Mutations in a minibinder against cytidylate kinase

The target is cytidylate kinase, the enzyme that phosphorylates CMP to CDP. The site is a mostly helical surface where methionine and isoleucine side chains lie among glutamates and arginines.

Target sequence: MAKKTITISGLPGSGTTTVAKILAEKLEMKYVNMGEIFREMAEEMKMKLESFEKYCEEHPEIDSEIDRRQEEIMKKGNVIVEGRLSGWIAHLKKLRAFKIWLDCDEKERTRRIVEREGGEIFERKAEMKEREESEERRYRKFYGINIHDKSIYDLVIDTTSIPPEKVVEQILEKIRERREMNPYFK

Starting binder, 64 residues: MLSEKEQEFFGEAFRYLVRRGLMTPKEAFDFIDRFGEEQNGENPELIQELKKVLARVLFEYIRQ

A model of the two together, with the target as the first chain:
């Protein structure tokens, strides 16, 4: 069986986790969530997520180790890796991966997060914006990339008005098209 | 620069301290920073290498 790597990226509330889990089940692939790993690291450091993000801006060794391990996971294959930077790492390291970005309007992303976690819309929106800005600063500083540049992705899907099952169907169809175009795979 | 054996040695020591609850990951990072400050920045590459090893241990610790 050919080893495959799929990356799924998007801003919080874009449906990445739900889509990634459904896709991993249907394709019988391992699932790794880099955002969850990062949050667990923050917990072990006894820091709120926002504080840990700022801490990492001053301690690039943590991001470097996360990226190194992510590269190892992707090279092993048969894996879906969910992570904001996962597609870019695969691209920059020239790793063979099918790279997916899930778009979603900010208003809808905020609504989904409030519905899941509670809280005030204004507060959640502010938290999301600060986290996004911190990640953008780190990515520019350490990699020189613009995370809003979607040209590196093989598939970009706007999930604002599309249920997760339909998003998965679109992904599966595109993957099937790629298999049919590969001269060494039947 | 630390050799592969030196990296493994420090990695094992950090893993032992963290798993035994003798030092939290945050305390270990803070210790390395204080050590670097006490050296007046004389060995910045060593400090960076030690922090890389510690970051690896942190990642391993949460991956259980």
């Amino acid at each position: 069986m050919a080893k495959k790597t799929i990356t799924i990226s998007g801003l919080p509330g874009s449906g990445t986790t739900t889509v990634a889990k459904i896709l991993a089940e249907k394709l019988e692939m391992k699932y790794v969530n880099m955002g969850e790993i990062f949050r667990e690291m923050a917990e072990e450091m006894k820091m709120k997520l926002e504080s840990f993000e700022k801490y990492c801006e001053e301690h690039p060794e943590i991001d470097s180790e996360i990226d190194r391990r992510q590269e190892e996971i992707m090279k092993k294959g048969n894996v879906i890796v969910e992570g904001r930077l996962s597609g870019w790492i695969a691209h920059l390291k020239k790793l063979r991966a099918f790279k997916i970005w899930l778009d979603c309007d900010e208003k809808e992303r905020t609504r989904r997060i409030v519905e899941r976690e509670g809280g005030e819309i204004f507060e959640r929106k502010a938290e999301m914006k600060e986290r996004e800005e911190s990640e953008e600063r780190r990515y520019r500083k350490f990699y020189g990339i613009n995370i809003h540049d979607k040209s590196i992705y093989d598939l970009v899907i706007d999930t604002t008005s599309i249920p997760p099952e339909k998003v998965v169907e679109q992904i599966l169809e595109k993957i099937r098209e790629r298999r049919e175009m590969n001269p060494y795979f039947k | 620069m630390l050799s592969e054996k030196e990296q493994e040695f420090f990695g094992e020591a950090f893993r032992y301290l963290v798993r035994r609850g003798l030092m939290t990951p945050k305390e270990a990072f803070d210790f390395i920073d204080r050590f670097g400050e006490e050296q007046n920045g004389e060995n910045p590459e060593l400090i960076q290498e030690l922090k890389k090893v510690l970051a690896r241990v942190l990642f391993e610790y949460i991956r259980q």

At the start, the binder's third helix lays Leu58, Phe59 and Ile62 across a patch that includes target Ile37, Met41, Met45 and Ile66. Its second helix sets Lys26 and Phe29 against target Met45, and its Asp33 forms a hydrogen bond with target His59. All structures and binding effects here come from computation rather than measurement. Each trial alters the working design, the best so far, and is compared with it.

1. If the binder is edited by Ile62Met, it is predicted to bind the target less strongly. Binder Ile62, near the end of the third helix, rests against target Ile37, Glu40, Met41 and Glu44, whereas the variant cannot be placed reliably. Both side chains are nonpolar, so the site may prefer a compact, branched shape to a long, flexible one. The starting design is retained.

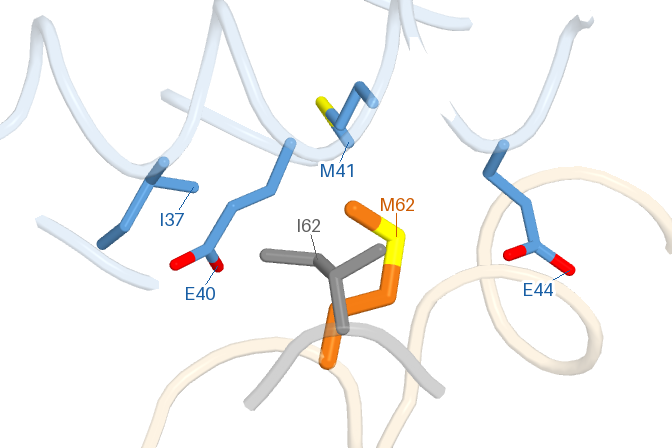
Ile62Met beside target Ile37, Glu40, Met41 and Glu44, with the old side chain gray, the new one orange and target residues blue. The close-ups each come from a single predicted structure, whose polar contacts are dashed; the text goes by what most predictions agree on, which may be fewer bonds.

2. Predicted binding with Gln48Ser, Leu58His and Glu60Lys worsens. In the third helix, Gln48 originally meets target Glu61, Leu58 covers target Met41 and Met45, and Glu60 grazes target Arg69. The variant has no dependable bound structure. A polar histidine against methionines, or a lysine near an arginine, could be unfavorable, but the effects cannot be separated. None is kept.

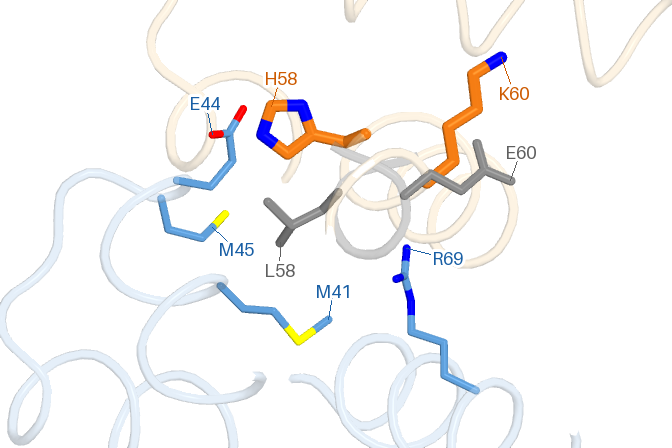
Leu58His and Glu60Lys with target Met41, Glu44, Met45 and Arg69.

3. With Lys26Gln, the computed affinity for the target falls sharply. Binder Lys26 lies against target Met45, presumably through its hydrocarbon stem. Glutamine has a shorter nonpolar stretch and may cover the methionine less well, although its placement is too uncertain for contacts to explain so large a loss. Lysine stays.

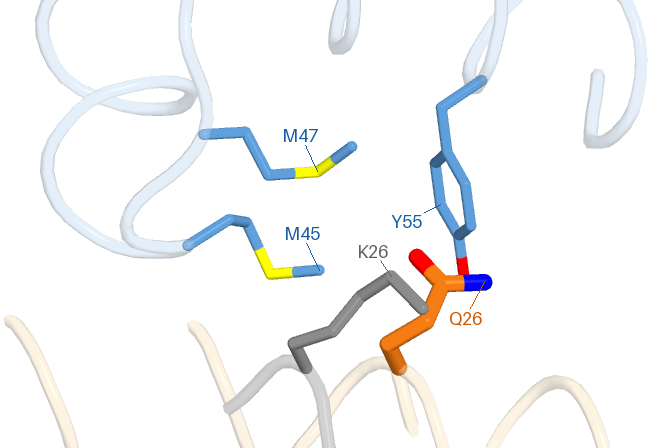
Lys26Gln with target Met45, Met47 and Tyr55.

4. With Leu58Phe, the modelled complex seems far more tightly bound. Phenylalanine keeps the leucine's contacts with target Met41 and Met45 and also reaches Glu44. Elsewhere, binder Gln48 gains a hydrogen bond to target Glu61, while binder Lys52 and Phe59 lose their packing against target Glu61 and Met41, respectively. Aromatic rings pair well with methionine sulfur, and the broader side chain probably fills this patch better. The variant becomes the working design.

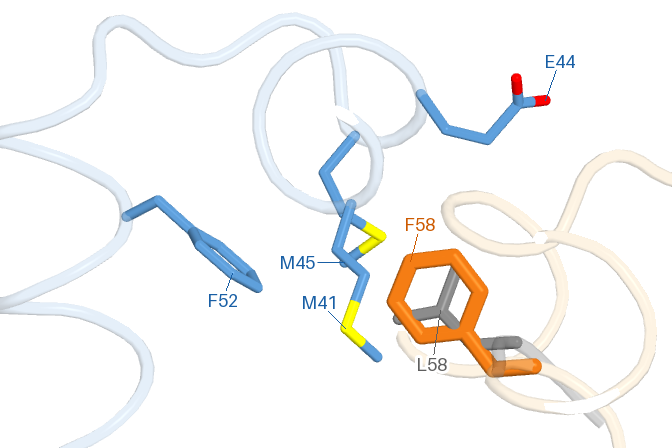
Leu58Phe with target Met41, Glu44, Met45 and Phe52.

5. In the Phe59Ala mutant, predicted target binding is greatly diminished. Binder Phe59 spans target Ile37, Glu65, Ile66 and Arg69, whereas alanine only brushes Met41, Glu65 and Arg69. Binder Ile62 picks up target Ile37, but binder Pro25 loses its contact with target Glu44, and the hydrogen bond from binder Asp33 to target His59 disappears. The ring appears to be an anchor whose removal also unsettles the second helix. The mutation is dropped.

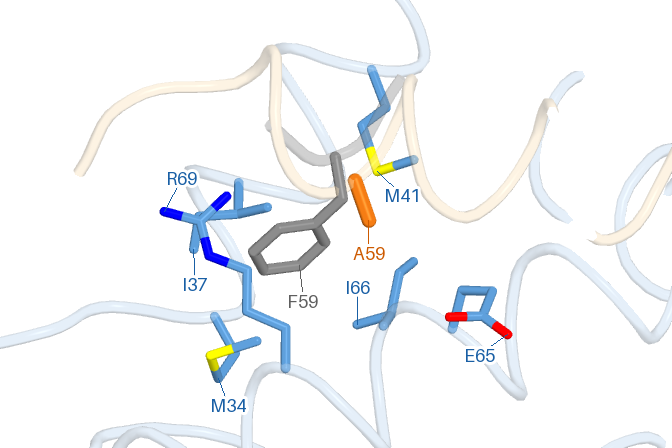
Phe59Ala with target Ile37, Met41, Glu65, Ile66 and Arg69.

6. The predicted grip of the variant carrying Leu46Asp and Ile62Met loosens markedly. Binder Leu46, in the third helix, has no lasting target contact, while binder Ile62 touches target Glu40, Met41 and Glu44. No reliable complex emerges. Methionine is already unfavorable alone in trial 1, and aspartate may add a cost by destabilizing the helix. Both are discarded.

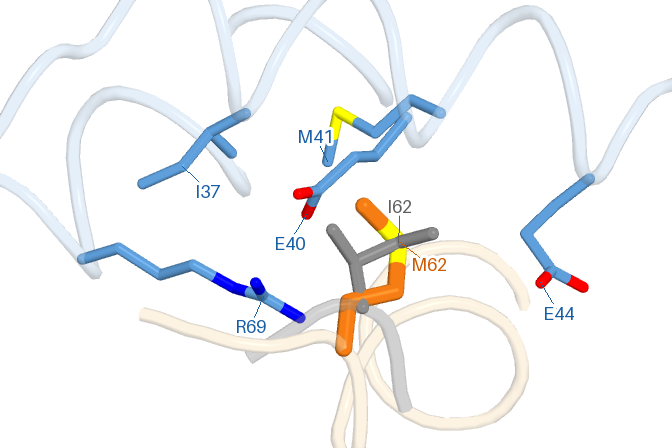
Ile62Met with target Ile37, Glu40, Met41, Glu44 and Arg69.

7. If the binder takes Lys26Phe, Asp33Ser and Phe59Met, it is expected to bind much less strongly. These mutations alter the contact with target Met45, the hydrogen bond to target His59 and the ring lying against target Ile37 and Ile66. The resulting arrangement is uncertain. A penalty for losing the ring would agree with trial 5, but no single mutation can be blamed. The working design is unchanged.

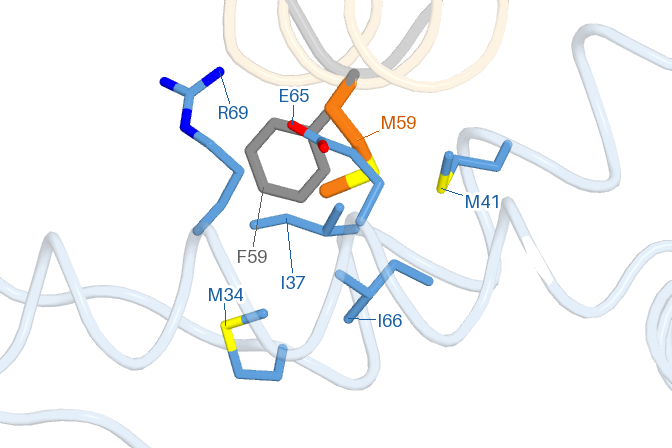
Phe59Met laid onto the earlier design's pose, with target Ile37, Met41, Glu65, Ile66 and Arg69.

8. Computed binding with Lys51Met and Ile62Arg worsens greatly. Binder Lys51, in the third helix, lies against target Glu61, and methionine removes a positive charge there. Arginine at binder position 62 might seem to suit target Glu40 and Glu44, but could be too long and polar for Met41 between them. Without a trustworthy placement, both explanations remain tentative. Neither mutation is kept.

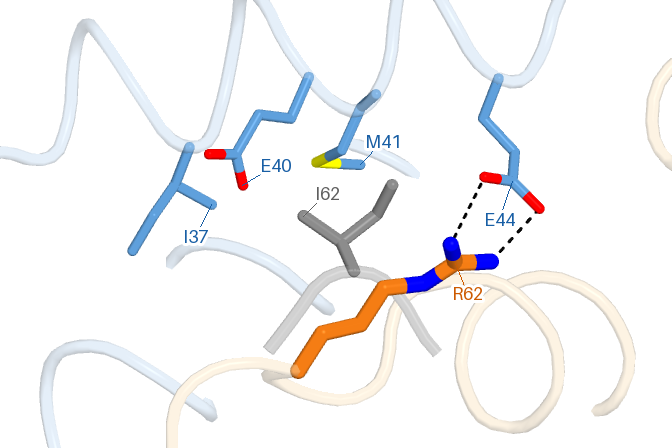
Ile62Arg with target Ile37, Glu40, Met41 and Glu44.

9. With Pro25Asp and Lys26Arg, the predicted affinity falls steeply. The original second-helix residues touch target Glu44 and Met45, respectively, and the variant has no well-defined position. Aspartate would bring a negative charge toward that glutamate and remove proline's backbone constraint, although arginine may also contribute. Both are set aside.

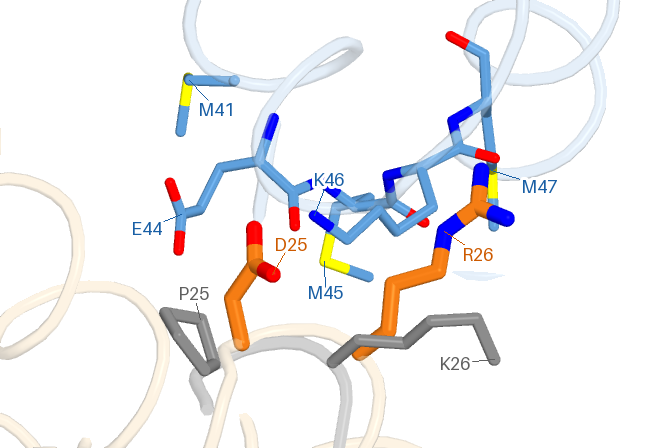
Lys26Arg and Pro25Asp laid onto the earlier design's pose, with target Met41, Glu44, Met45, Lys46 and Met47.

10. With Lys26Leu and Tyr61His, the modelled complex seems about as tightly bound. Leucine keeps the contact with target Met45 and adds Tyr55, while histidine, in the third helix, stays against target Glu44 and adds a hydrogen bond to it. Target Glu61 gains a salt bridge with binder Lys51 and packing from Lys52, and binder Phe59 regains target Met41. However, binder Phe58 loses target Met41 and Glu44, and the hydrogen bond to target His59 breaks. Gains and losses plausibly cancel, and a charge at binder position 26 seems dispensable in this pairing. The working design stands.

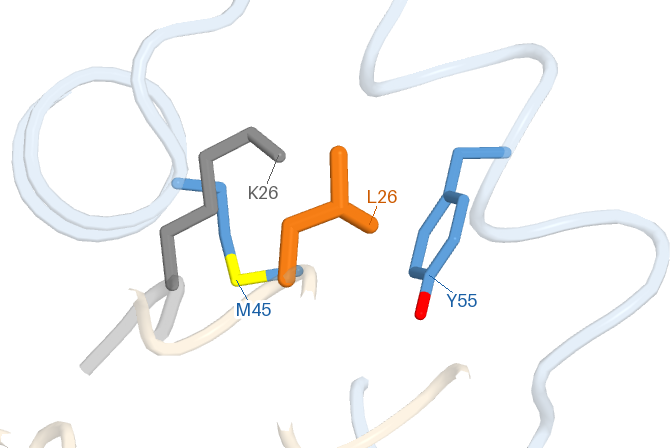
Lys26Leu with target Met45 and Tyr55.

11. In the mutant combining Lys26Gln, Phe29Ile and Ile62Met, computed target binding is severely diminished. Binder Lys26 and Phe29 normally share target Met45, Phe29 also meets the target's Ile62, and the binder's Ile62 sits by target Met41. The new contacts cannot be assigned with confidence. Since Lys26Gln and Ile62Met are each unfavorable alone, the trial says little about Phe29Ile. None is carried forward.

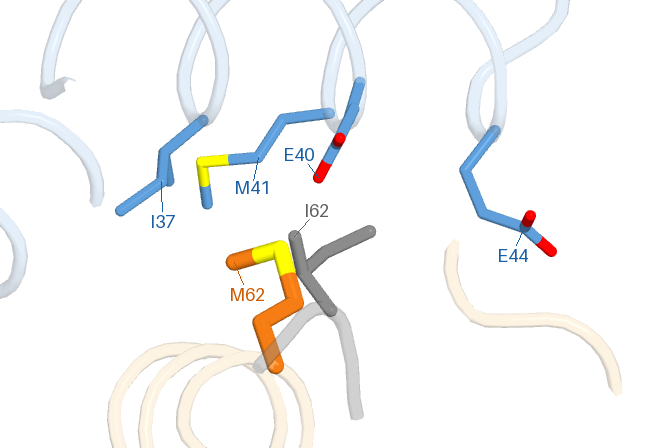
Ile62Met laid onto the earlier design's pose, with target Ile37, Glu40, Met41 and Glu44.

12. The modelled grip of the Pro25Ser, Asp33Pro and Phe58Asn variant loosens greatly. No credible bound arrangement remains. Asparagine replaces the ring covering target Met41, Glu44 and Met45 with a small polar group. Proline cannot reproduce the aspartate's hydrogen bond to target His59 and may distort the second helix, while serine changes a contact with target Glu44. Any of these could matter, and all are dropped.

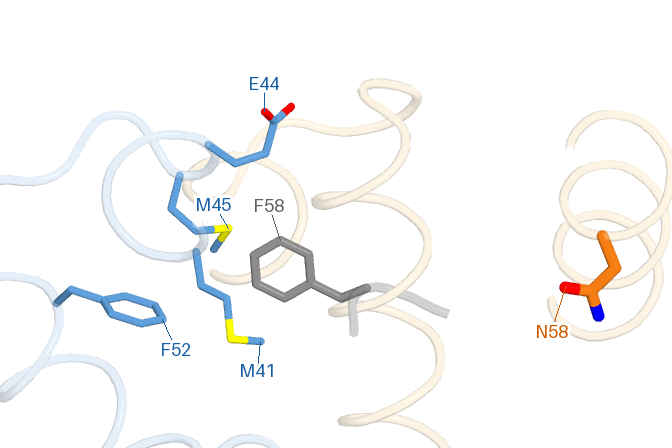
Phe58Asn laid onto the earlier design's pose, with target Met41, Glu44, Met45 and Phe52.

13. If the binder is edited by Lys52Arg and Phe59His, it is predicted to bind far less strongly. Binder Lys52 only skims target Glu61, whereas Phe59 fits against target Ile37, Glu65, Ile66 and Arg69. Histidine is aromatic but perhaps too small and polar for the isoleucines. The variant's position is unresolved, however, and an effect of arginine cannot be excluded. Neither is retained.

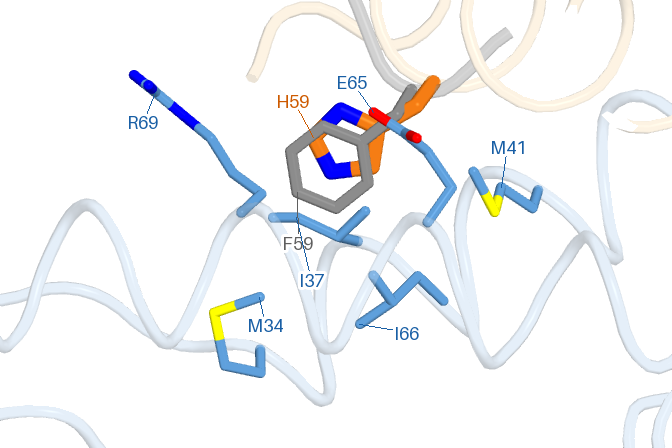
Phe59His with target Ile37, Met41, Glu65, Ile66 and Arg69.

14. Predicted binding with Phe59Tyr and Glu60Asp improves. Tyrosine preserves the ring's contacts with target Ile37, Glu65, Ile66 and Arg69 and adds Met41. Aspartate forms a salt bridge with target Arg69, which the longer glutamate scarcely touched, and binder Arg56 gains a backbone hydrogen bond to the same arginine. Fuller packing, better charge placement or both may account for the gain. Both mutations enter the working design.

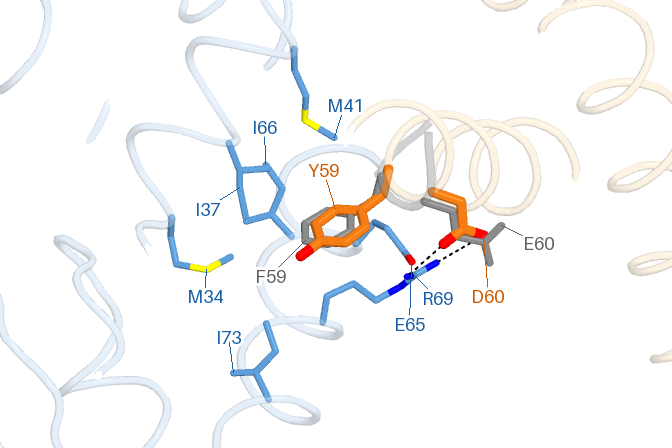
Phe59Tyr and Glu60Asp with target Ile37, Met41, Glu65, Ile66 and Arg69.

15. With Arg15Glu, Val18Ile and Ile62Val, the computed affinity rises. Binder positions 15 and 18, in the first helix, make no persistent target contact before or after. Valine keeps the isoleucine's contacts with target Glu40, Met41 and Glu44, consistent with a preference for compact, branched side chains. Binder Pro25, Phe29 and Tyr59 lose packing against target Glu44, Glu61 and Ile37, respectively. These contacts do not explain the gain, and no mutation can be credited alone. All three are kept.

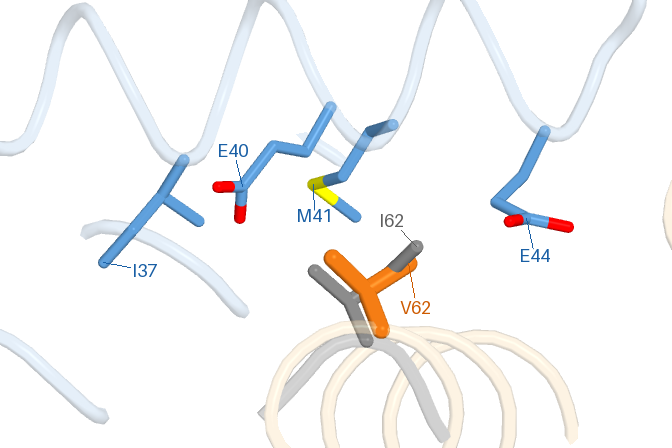
Ile62Val with target Ile37, Glu40, Met41 and Glu44.

The best design carries Arg15Glu, Val18Ile, Leu58Phe, Phe59Tyr, Glu60Asp and Ile62Val. Its interface is modelled with confidence, and it is predicted to bind far better than the start.

Final sequence: MLSEKEQEFFGEAFEYLIRRGLMTPKEAFDFIDRFGEEQNGENPELIQELKKVLARVFYDYVRQ

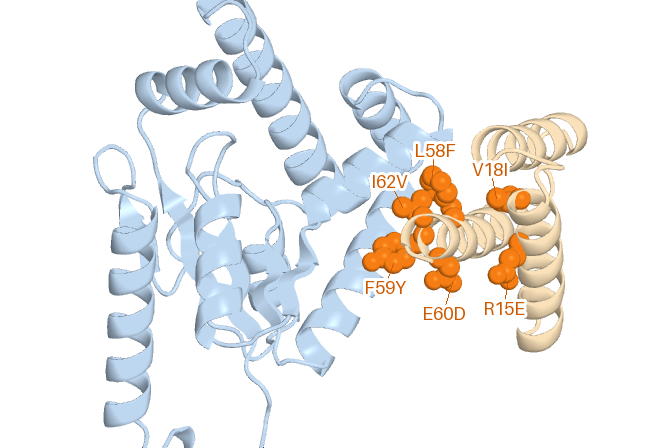
The final complex, with the target pale blue, the binder pale orange and side chains that differ from the start as orange spheres.

Against this target, the predictions favor two large aromatic residues on the binder's third helix: phenylalanine at 58, over target Met41 and Met45, and phenylalanine or tyrosine at 59, against target Glu65, Ile66 and Arg69. They also favor valine or isoleucine at binder position 62 and, tested only alongside Tyr59, an aspartate at 60 to pair with target Arg69.

Around this core, binder Phe29 and an extended aliphatic side chain at 26 cover target Met45. Binder Asp33 hydrogen-bonds to target His59, and in the final model binder Arg63 touches target Ile37 and forms a salt bridge with Glu40. The predictions argue against alanine at binder position 59, methionine at 62 and glutamine at 26. Less certainly, because the evidence comes from combined mutations, they disfavor histidine or asparagine at 58, histidine or methionine at 59, and arginine at 62.